User: How can a binder cover a site that combines an exposed strand edge, a hydrophobic patch and flanking arginines? The target is a LOG family protein from the TACK group.

Target sequence: MKYIGVAAYSGEVKDIHKEKIRVLIDTLSKECDVEDAILLLGGYWGLMKYIVDYSISKGFKVVLFPPLEREDVKFPSRCIVIRSGSSYRIRSNMLVRSSDILIAAGGGGGTINEIVIAYLEGKNVYVLKNMGLPSDKMELLGNYLDNRRTSVIKYYDRPEELAREVCLDISPL

Starting 65-residue minibinder: MRIVIEGEYVRAIIEIKEDGSIVIDIKYKASALSEDSGISEEEIVDDISSLGKKAMRAALEERDS

Modelled complex:
């Protein structure tokens, strides 16, 4: 069983974001073993909501780690909801620690925080760039955030290329 | 349906509701909440992550059976 963390925007979603997410999830469902994968997300709003709904429609198992402040939101009955009792930033650590790798599908400060946590925790990070969101700034920092080189951050313009590389990384092939 | 899985510092309470939805509550043991425990935050987060994975698998197996 492979645990794929997905960090995504909590704010307003544009059609271009949805189009890129559809290609990302379609390619994951084609190139990965859907039965051997679980997607982990932090909530059910903004771009996260679109990712969750589309991933369920493609047969993915989805687990949600809502922050304490939002644990009473109505979540899809098909999702597993982990109520950690922890606020936003502490919950982000639990999400990333539960993941084998992280996909950053575009976002703000919360997404950037999760990228940094994943890097420091030795988890490879796959960043979708050119989303028109603050996470696009991550490319300015390069593939390694410091000399420790605890993992690698890779940047992709094309969602299908990102997805193929994720599936190769988590595949036992 | 309700399943409890014990970790070292936390427990996971798994509820599989009548509509098939699954909620997993993480509850902290008294030892994990004591400031005199000597238990690091990292150890607690590790226990949550390990127990969370066990709880996810158990819940999926039960719902799918």
């Amino acid at each position: 069983m492979k645990y794929i963390g997905v960090a995504a925007y909590s704010g307003e979603v544009k059609d271009i974001h949805k189009e890129k997410i559809r290609v990302l999830i379609d390619t994951l469902s084609k190139e990965c073993d859907v039965e051997d994968a679980i997607l982990l997300l932090g909530g059910y709003w903004g771009l996260m909501k679109y990712i969750v709904d589309y991933s369920i429609s493609k047969g993915f198992k989805v687990v949600l780690f809502p922050p304490l402040e939002r644990e009473d939101v109505k979540f899809p009955s098909r999702c597993i909801v982990i109520r950690s009792g922890s606020s936003y930033r502490i919950r982000s650590n639990m999400l990333v620690r539960s993941s084998d790798i992280l996909i950053a599908a575009g976002g703000g400060g919360g997404t950037i925080n999760e990228i940094v946590i994943a890097y420091l925790e030795g988890k490879n990070v796959y960043v979708l760039k050119n989303m028109g969101l603050p996470s696009d700034k991550m490319e300015l920092l390069g593939n390694y955030l410091d000399n420790r080189r605890t993992s690698v951050i890779k940047y992709y313009d094309r969602p299908e290329e990102l997805a193929r590389e994720v599936c190769l990384d988590i595949s036992p092939l | 349906m309700r399943i409890v899985i014990e970790g070292e510092y936390v427990r996971a309470i798994i509820e599989i509701k009548e509509d098939g939805s699954i909620v997993i509550d993480i509850k902290y043991k008294a030892s994990a909440l004591s400031e005199d425990s000597g238990i690091s935050e990292e150890e607690i987060v590790d226990d949550i992550s390990s127990l969370g994975k066990k709880a996810m698998r158990a819940a999926l197996e039960e719902r799918d059976s």

Model: It has to satisfy backbone hydrogen bonds, bury nonpolar surface and accommodate charge. Here the binder's third strand pairs with target Val81 and Arg83, while its helix lies across target Ile82, Met94 and Arg97. Every structure and outcome is computed, with no experimental confirmation.

User: Taking this as the working design, how would p.Val45Phe with p.Arg63Glu change engagement?

Model: Predicted engagement is about unchanged. On the binder's helix, position 45 trades target Arg97 for Ile90, and Glu63 gains a salt bridge to target Lys61. Neither swap is kept.

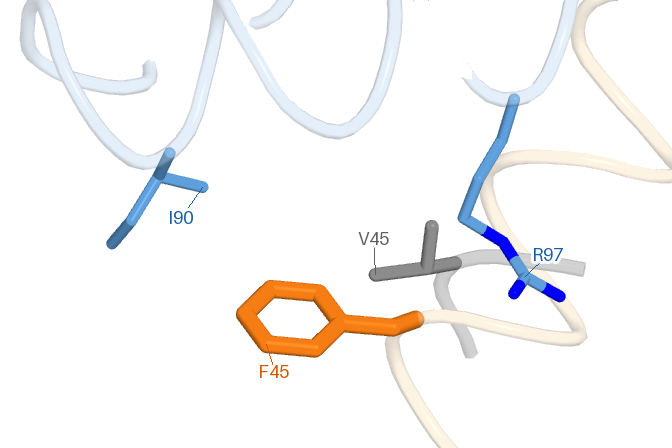
The p.Val45Phe swap, with the old side chain gray, the new one orange, and target Ile90 and Arg97 blue. Dashes in these pictures mark polar contacts in a single prediction; the text follows the consensus of the predictions, so the two can differ.

User: Say what p.Ile22Leu with p.Leu60Ile does to the interaction.

Model: It loosens the modelled interaction. Binder strand position 22 keeps its contacts, but helix position 60 shifts from target Ile80 to Ile38. Altered branching may fit less well at either position.

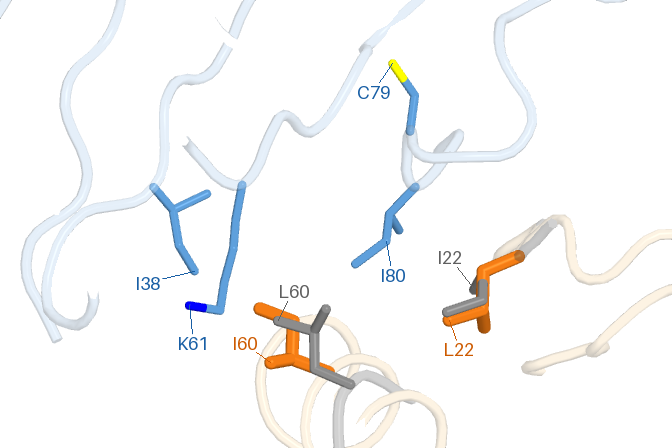
The p.Ile22Leu and p.Leu60Ile swaps near target Ile38, Lys61 and Ile80.

User: Is p.Ile24Phe with p.Lys53Arg neutral for binding?

Model: No, it is predicted to be highly detrimental. Binder Ile24 ordinarily rests against target Ile80 and Ile82, and binder Lys53 against target Tyr3 and Ser98. This candidate cannot be placed reliably, so contacts offer no explanation.

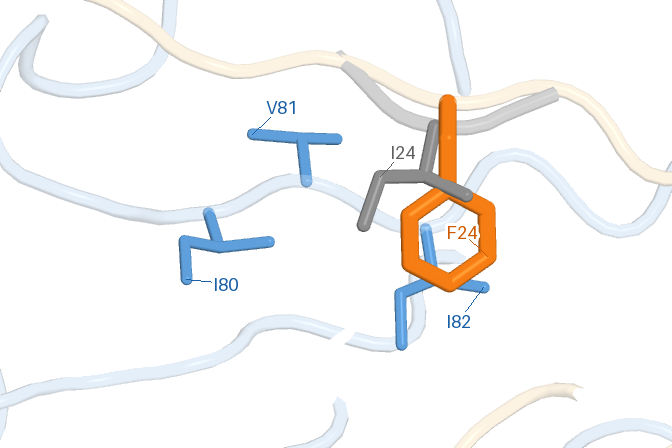
The p.Ile24Phe swap beside target Ile80, Val81 and Ile82.

User: Should the p.Ser65Asn candidate bind worse than the working design?

Model: No, it is expected to bind about the same, and is not kept. Neither side chain at the binder's tail makes lasting contact with the target.

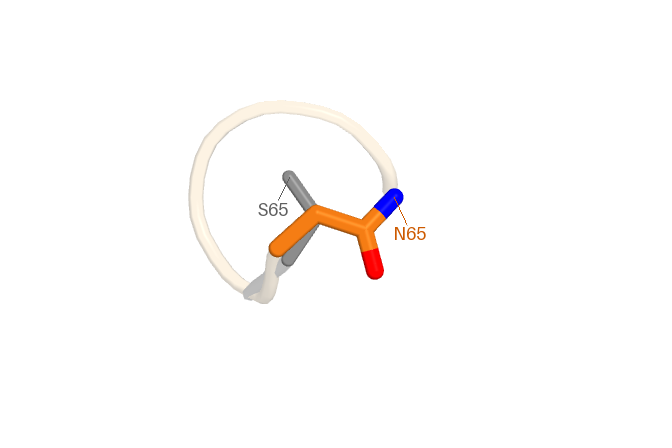
The p.Ser65Asn swap, with no target residue close enough to draw.

User: Does p.Ser49Asn with p.Arg57Phe leave binding intact?

Model: No, it impairs predicted binding. Binder helix position 49 still meets target Arg97, but Phe57 cannot make the arginine's hydrogen bond to target Tyr3. That loss may contribute, though its effect is not isolated.

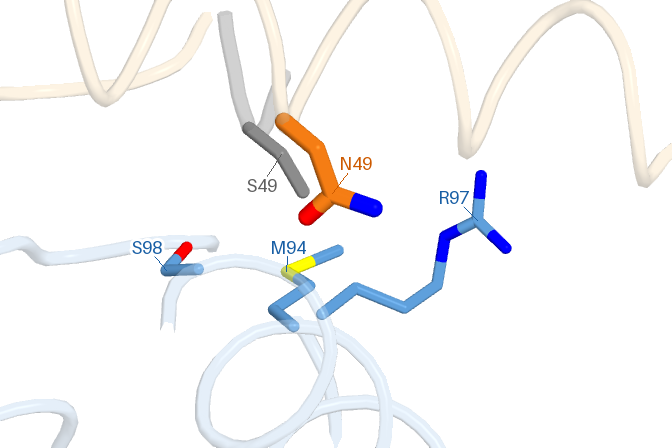
The p.Ser49Asn swap near target Met94, Arg97 and Ser98.

User: How would p.Glu42Gln with p.Asp46Lys change engagement?

Model: Computed engagement stays about level, so the working design stands. Both binder helix positions give up salt bridges to target Arg97, perhaps cheaply because water competes for exposed charges.

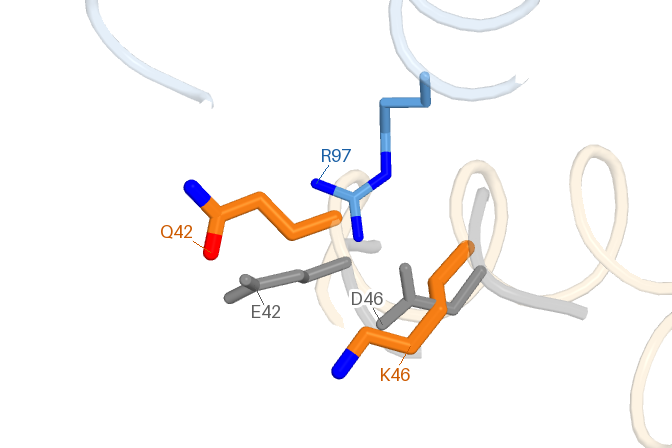
The p.Asp46Lys and p.Glu42Gln swaps beside target Arg97.

User: What does p.Ser49Val do to the interaction?

Model: It tightens the predicted interaction, and this candidate becomes the working design. Where serine touches target Arg97, valine also reaches Ser98, and binder Met56 gains contact with target Leu40. A compact nonpolar group probably fills the space beneath the helix better.

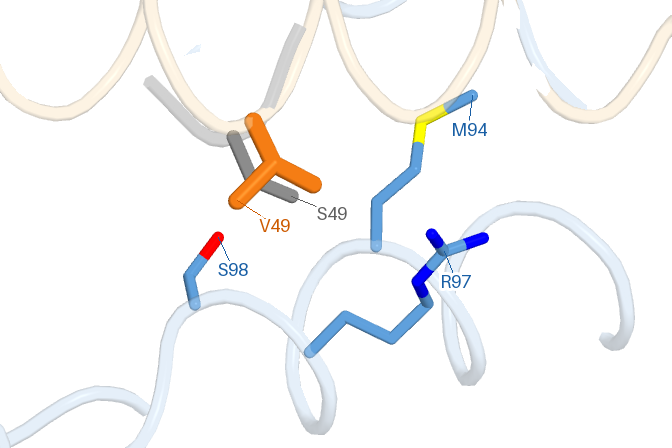
The p.Ser49Val swap near target Met94, Arg97 and Ser98.

User: Is p.Ile26Leu with p.Gly52Gln a neutral change?

Model: Yes, it is predicted to be neutral, and neither swap is kept. Binder Leu26 adds strand packing against target Ile82, and helix residue Gln52 hydrogen-bonds to target Ser98. However, the contacts just gained by binder Val49 and Met56 disappear, possibly cancelling any benefit.

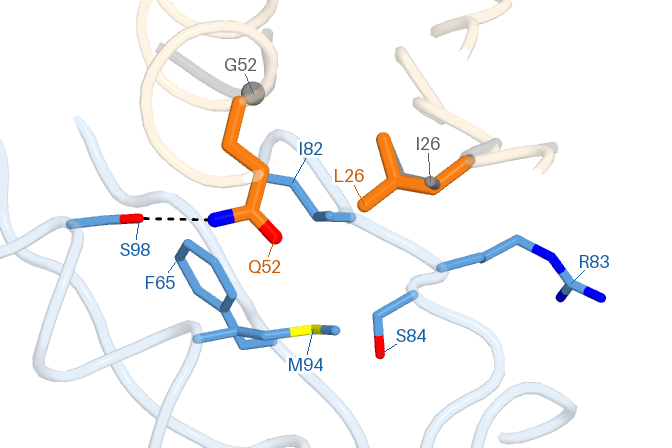
The p.Ile26Leu and p.Gly52Gln swaps near target Ile82, Ser84 and Ser98.

User: Should p.Ile26Met with p.Met56Gln bind worse than the working design?

Model: No, expected binding is similar, and the working design stays. Binder Met26 adds contact with target Ile82. Binder Gln56 loses target Tyr3, Leu40 and Phe65, keeps Val63 and Ile82, and gains Ile80. The swaps may offset each other.

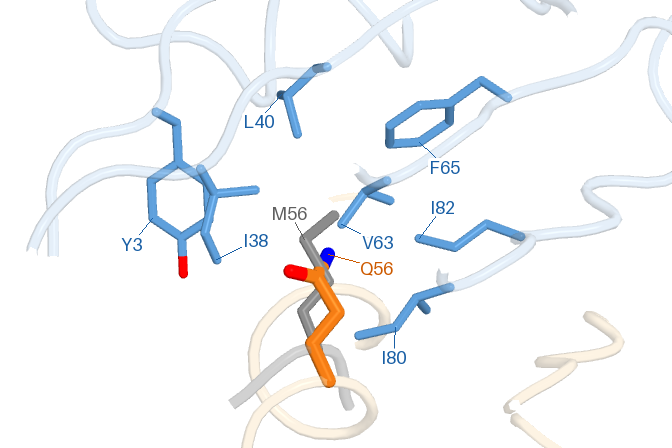
The p.Met56Gln swap among target Tyr3, Leu40, Val63, Phe65, Ile80 and Ile82.

User: Does p.Val49Trp leave binding intact?

Model: No, it severely impairs modelled binding. Tryptophan still touches target Arg97 and Ser98, but binder Val45, Lys53 and Met56 lose target Arg97, Ser98 and Leu40, respectively. The bulky ring probably props the helix away.

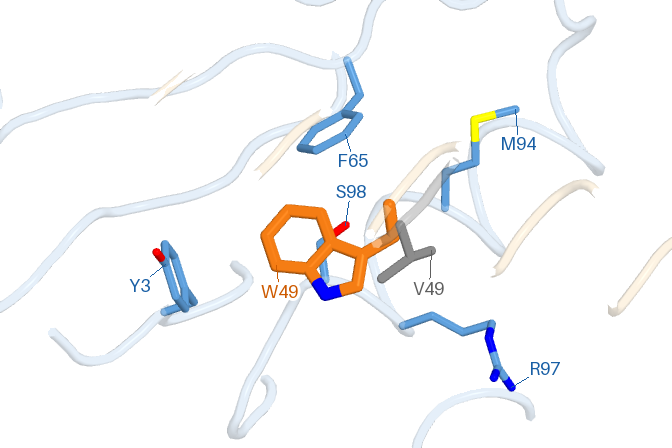
The p.Val49Trp swap near target Met94, Arg97 and Ser98.

User: How would p.Gly20Pro with p.Glu42Gln change engagement?

Model: It greatly weakens predicted engagement. Binder position 20 only grazes target Ser77 either way, while Gln42 loses the salt bridge to target Arg97. Since p.Glu42Gln is tolerated in an earlier pairing, proline may be straining the third strand's backbone, but no candidate isolates it.

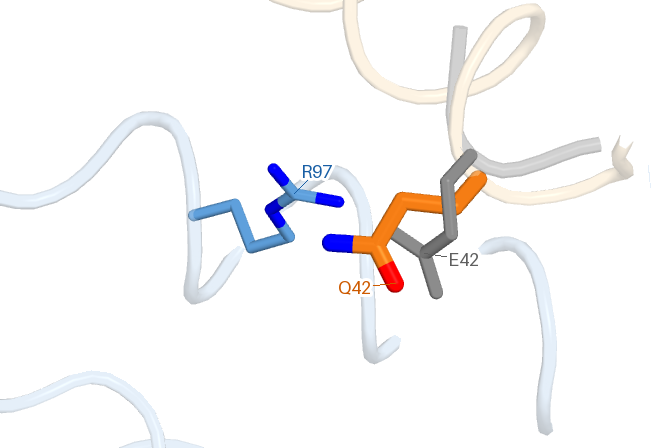
The p.Glu42Gln swap beside target Arg97.

User: Say what p.Ile26Gln with p.Val49Phe does to the interaction.

Model: It sharply loosens the computed interaction, and no dependable arrangement emerges. In the working design, binder Ile26 meets target Arg83 and Ser84, and Val49 meets target Arg97 and Ser98. Crowding at 49 would echo tryptophan, though a polar residue at 26 could also hurt.

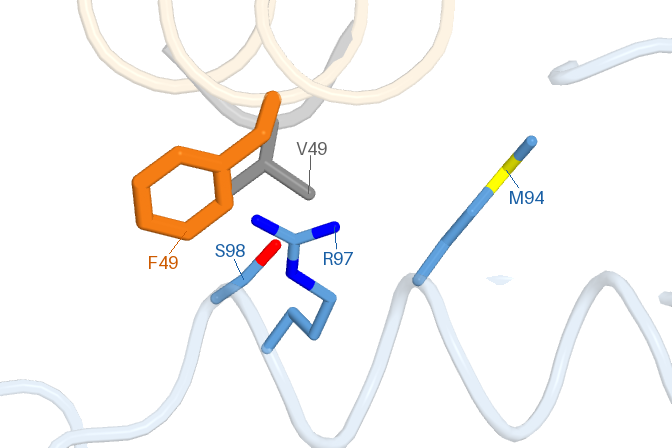
The p.Val49Phe swap near target Met94, Arg97 and Ser98.

User: Is p.Ile24Phe with p.Asp46Asn neutral?

Model: No, the prediction is strongly detrimental. Binder Phe24 retains its strand contacts, and Asn46 replaces a salt bridge to target Arg97 with a hydrogen bond. Binder Asp25 loses packing against target Arg83, and Met56 against target Leu40 and Phe65. Both Phe24 candidates fare badly, suggesting the ring is too large, although each carries another swap.

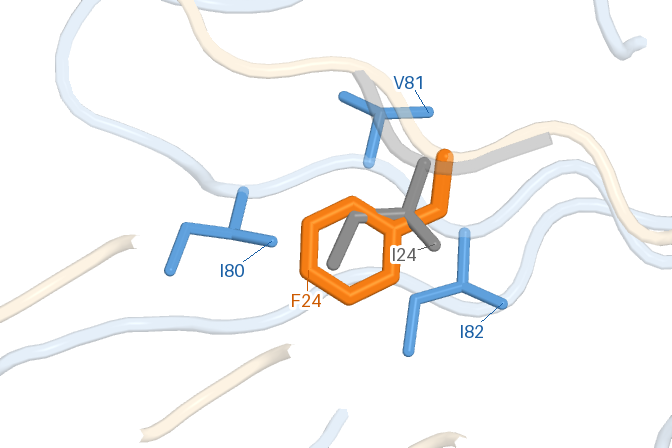
The p.Ile24Phe swap beside target Ile80, Val81 and Ile82.

User: Should p.Val49Ser with p.Asp64Ser bind worse than the working design?

Model: Yes, it is predicted to bind worse. Binder position 64 makes no lasting contact either way. With serine restored, binder position 49 loses target Ser98 and Met56 loses target Leu40, consistent with undoing valine's benefit.

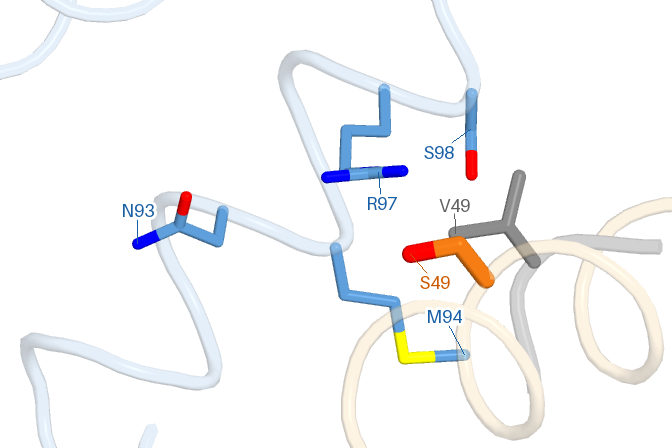
The p.Val49Ser swap near target Asn93, Met94, Arg97 and Ser98.

User: Does p.Val23Ile with p.Val45Glu leave binding intact?

Model: Yes, and it improves predicted binding, so both swaps join the working design. Binder strand position 23 still lies against target Arg83, while helix position 45 turns simple packing against target Arg97 into a salt bridge. Charge pairing plausibly helps, but the larger isoleucine may contribute too.

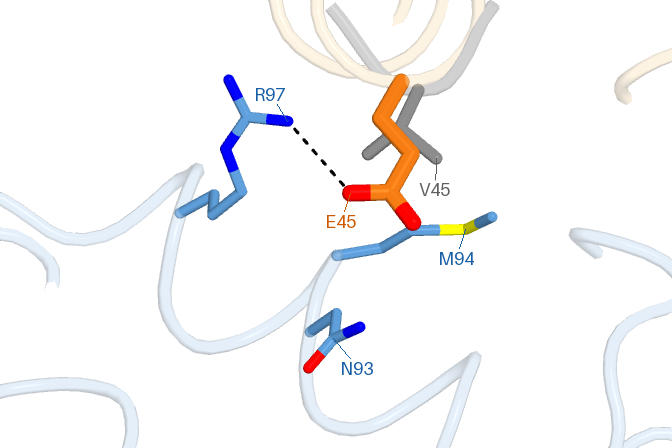
The p.Val45Glu swap near target Asn93, Met94 and Arg97.

User: How would p.Val10His with p.Ile48Met change engagement?

Model: It strengthens modelled engagement, and both swaps are kept. Binder position 10, on the second strand, has no stable target contact before or after. Met48, like isoleucine, meets target Met94. Binder Glu45 gains a hydrogen bond to target Asn93 and Val49 shifts from target Ser98 to Met94, while binder Lys53 and Met56 lose target Tyr3 and Phe65, respectively. Flexible methionine may let the helix resettle, though neither swap is isolated.

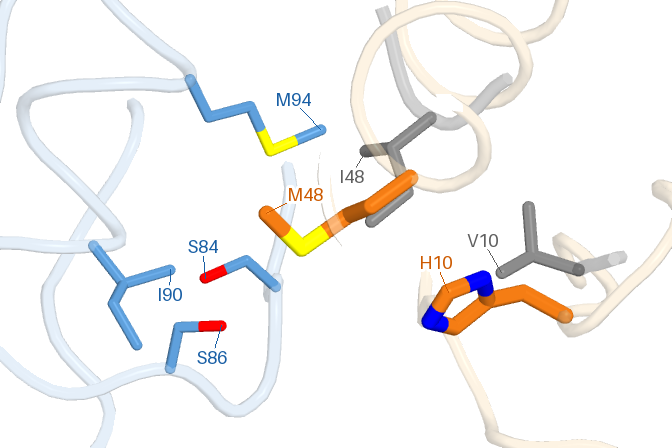
The p.Ile48Met and p.Val10His swaps with target Ser84, Ser86, Ile90 and Met94.

User: Which design is best overall?

Model: The candidate carrying p.Val10His, p.Val23Ile, p.Val45Glu, p.Ile48Met and p.Ser49Val is predicted to bind far better than the start, with a confidently modelled interface.

Final sequence: MRIVIEGEYHRAIIEIKEDGSIIIDIKYKASALSEDSGISEEEIEDDMVSLGKKAMRAALEERDS

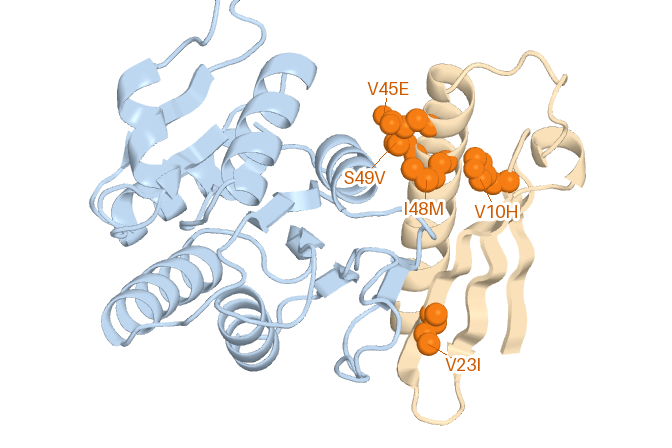
The final complex, with the target pale blue, the binder pale orange and side chains that differ from the start as orange spheres.

User: What does this target want from a binder?

Model: The predictions favor a strand whose Ile22, Ile24 and Ile26 pair with the backbone of target Val81 and Arg83, with aliphatic side chains covering target Ile80 and Ile82. Alongside it, the binder helix sets Met48 against target Met94, and Met56 and Leu60 against the target's hydrophobic sheet.

The clearest preference is for a compact nonpolar residue at binder position 49. An acid at 45 appears to suit target Arg97, although the earlier salt bridges from 42 and 46 can be lost together at little cost.

The predictions argue against aromatic bulk at binder position 49 and probably 24. Less certainly, because the swaps come in pairs, they disfavor proline at 20, glutamine at 26, altered branching at 22 or 60, and phenylalanine in place of Arg57.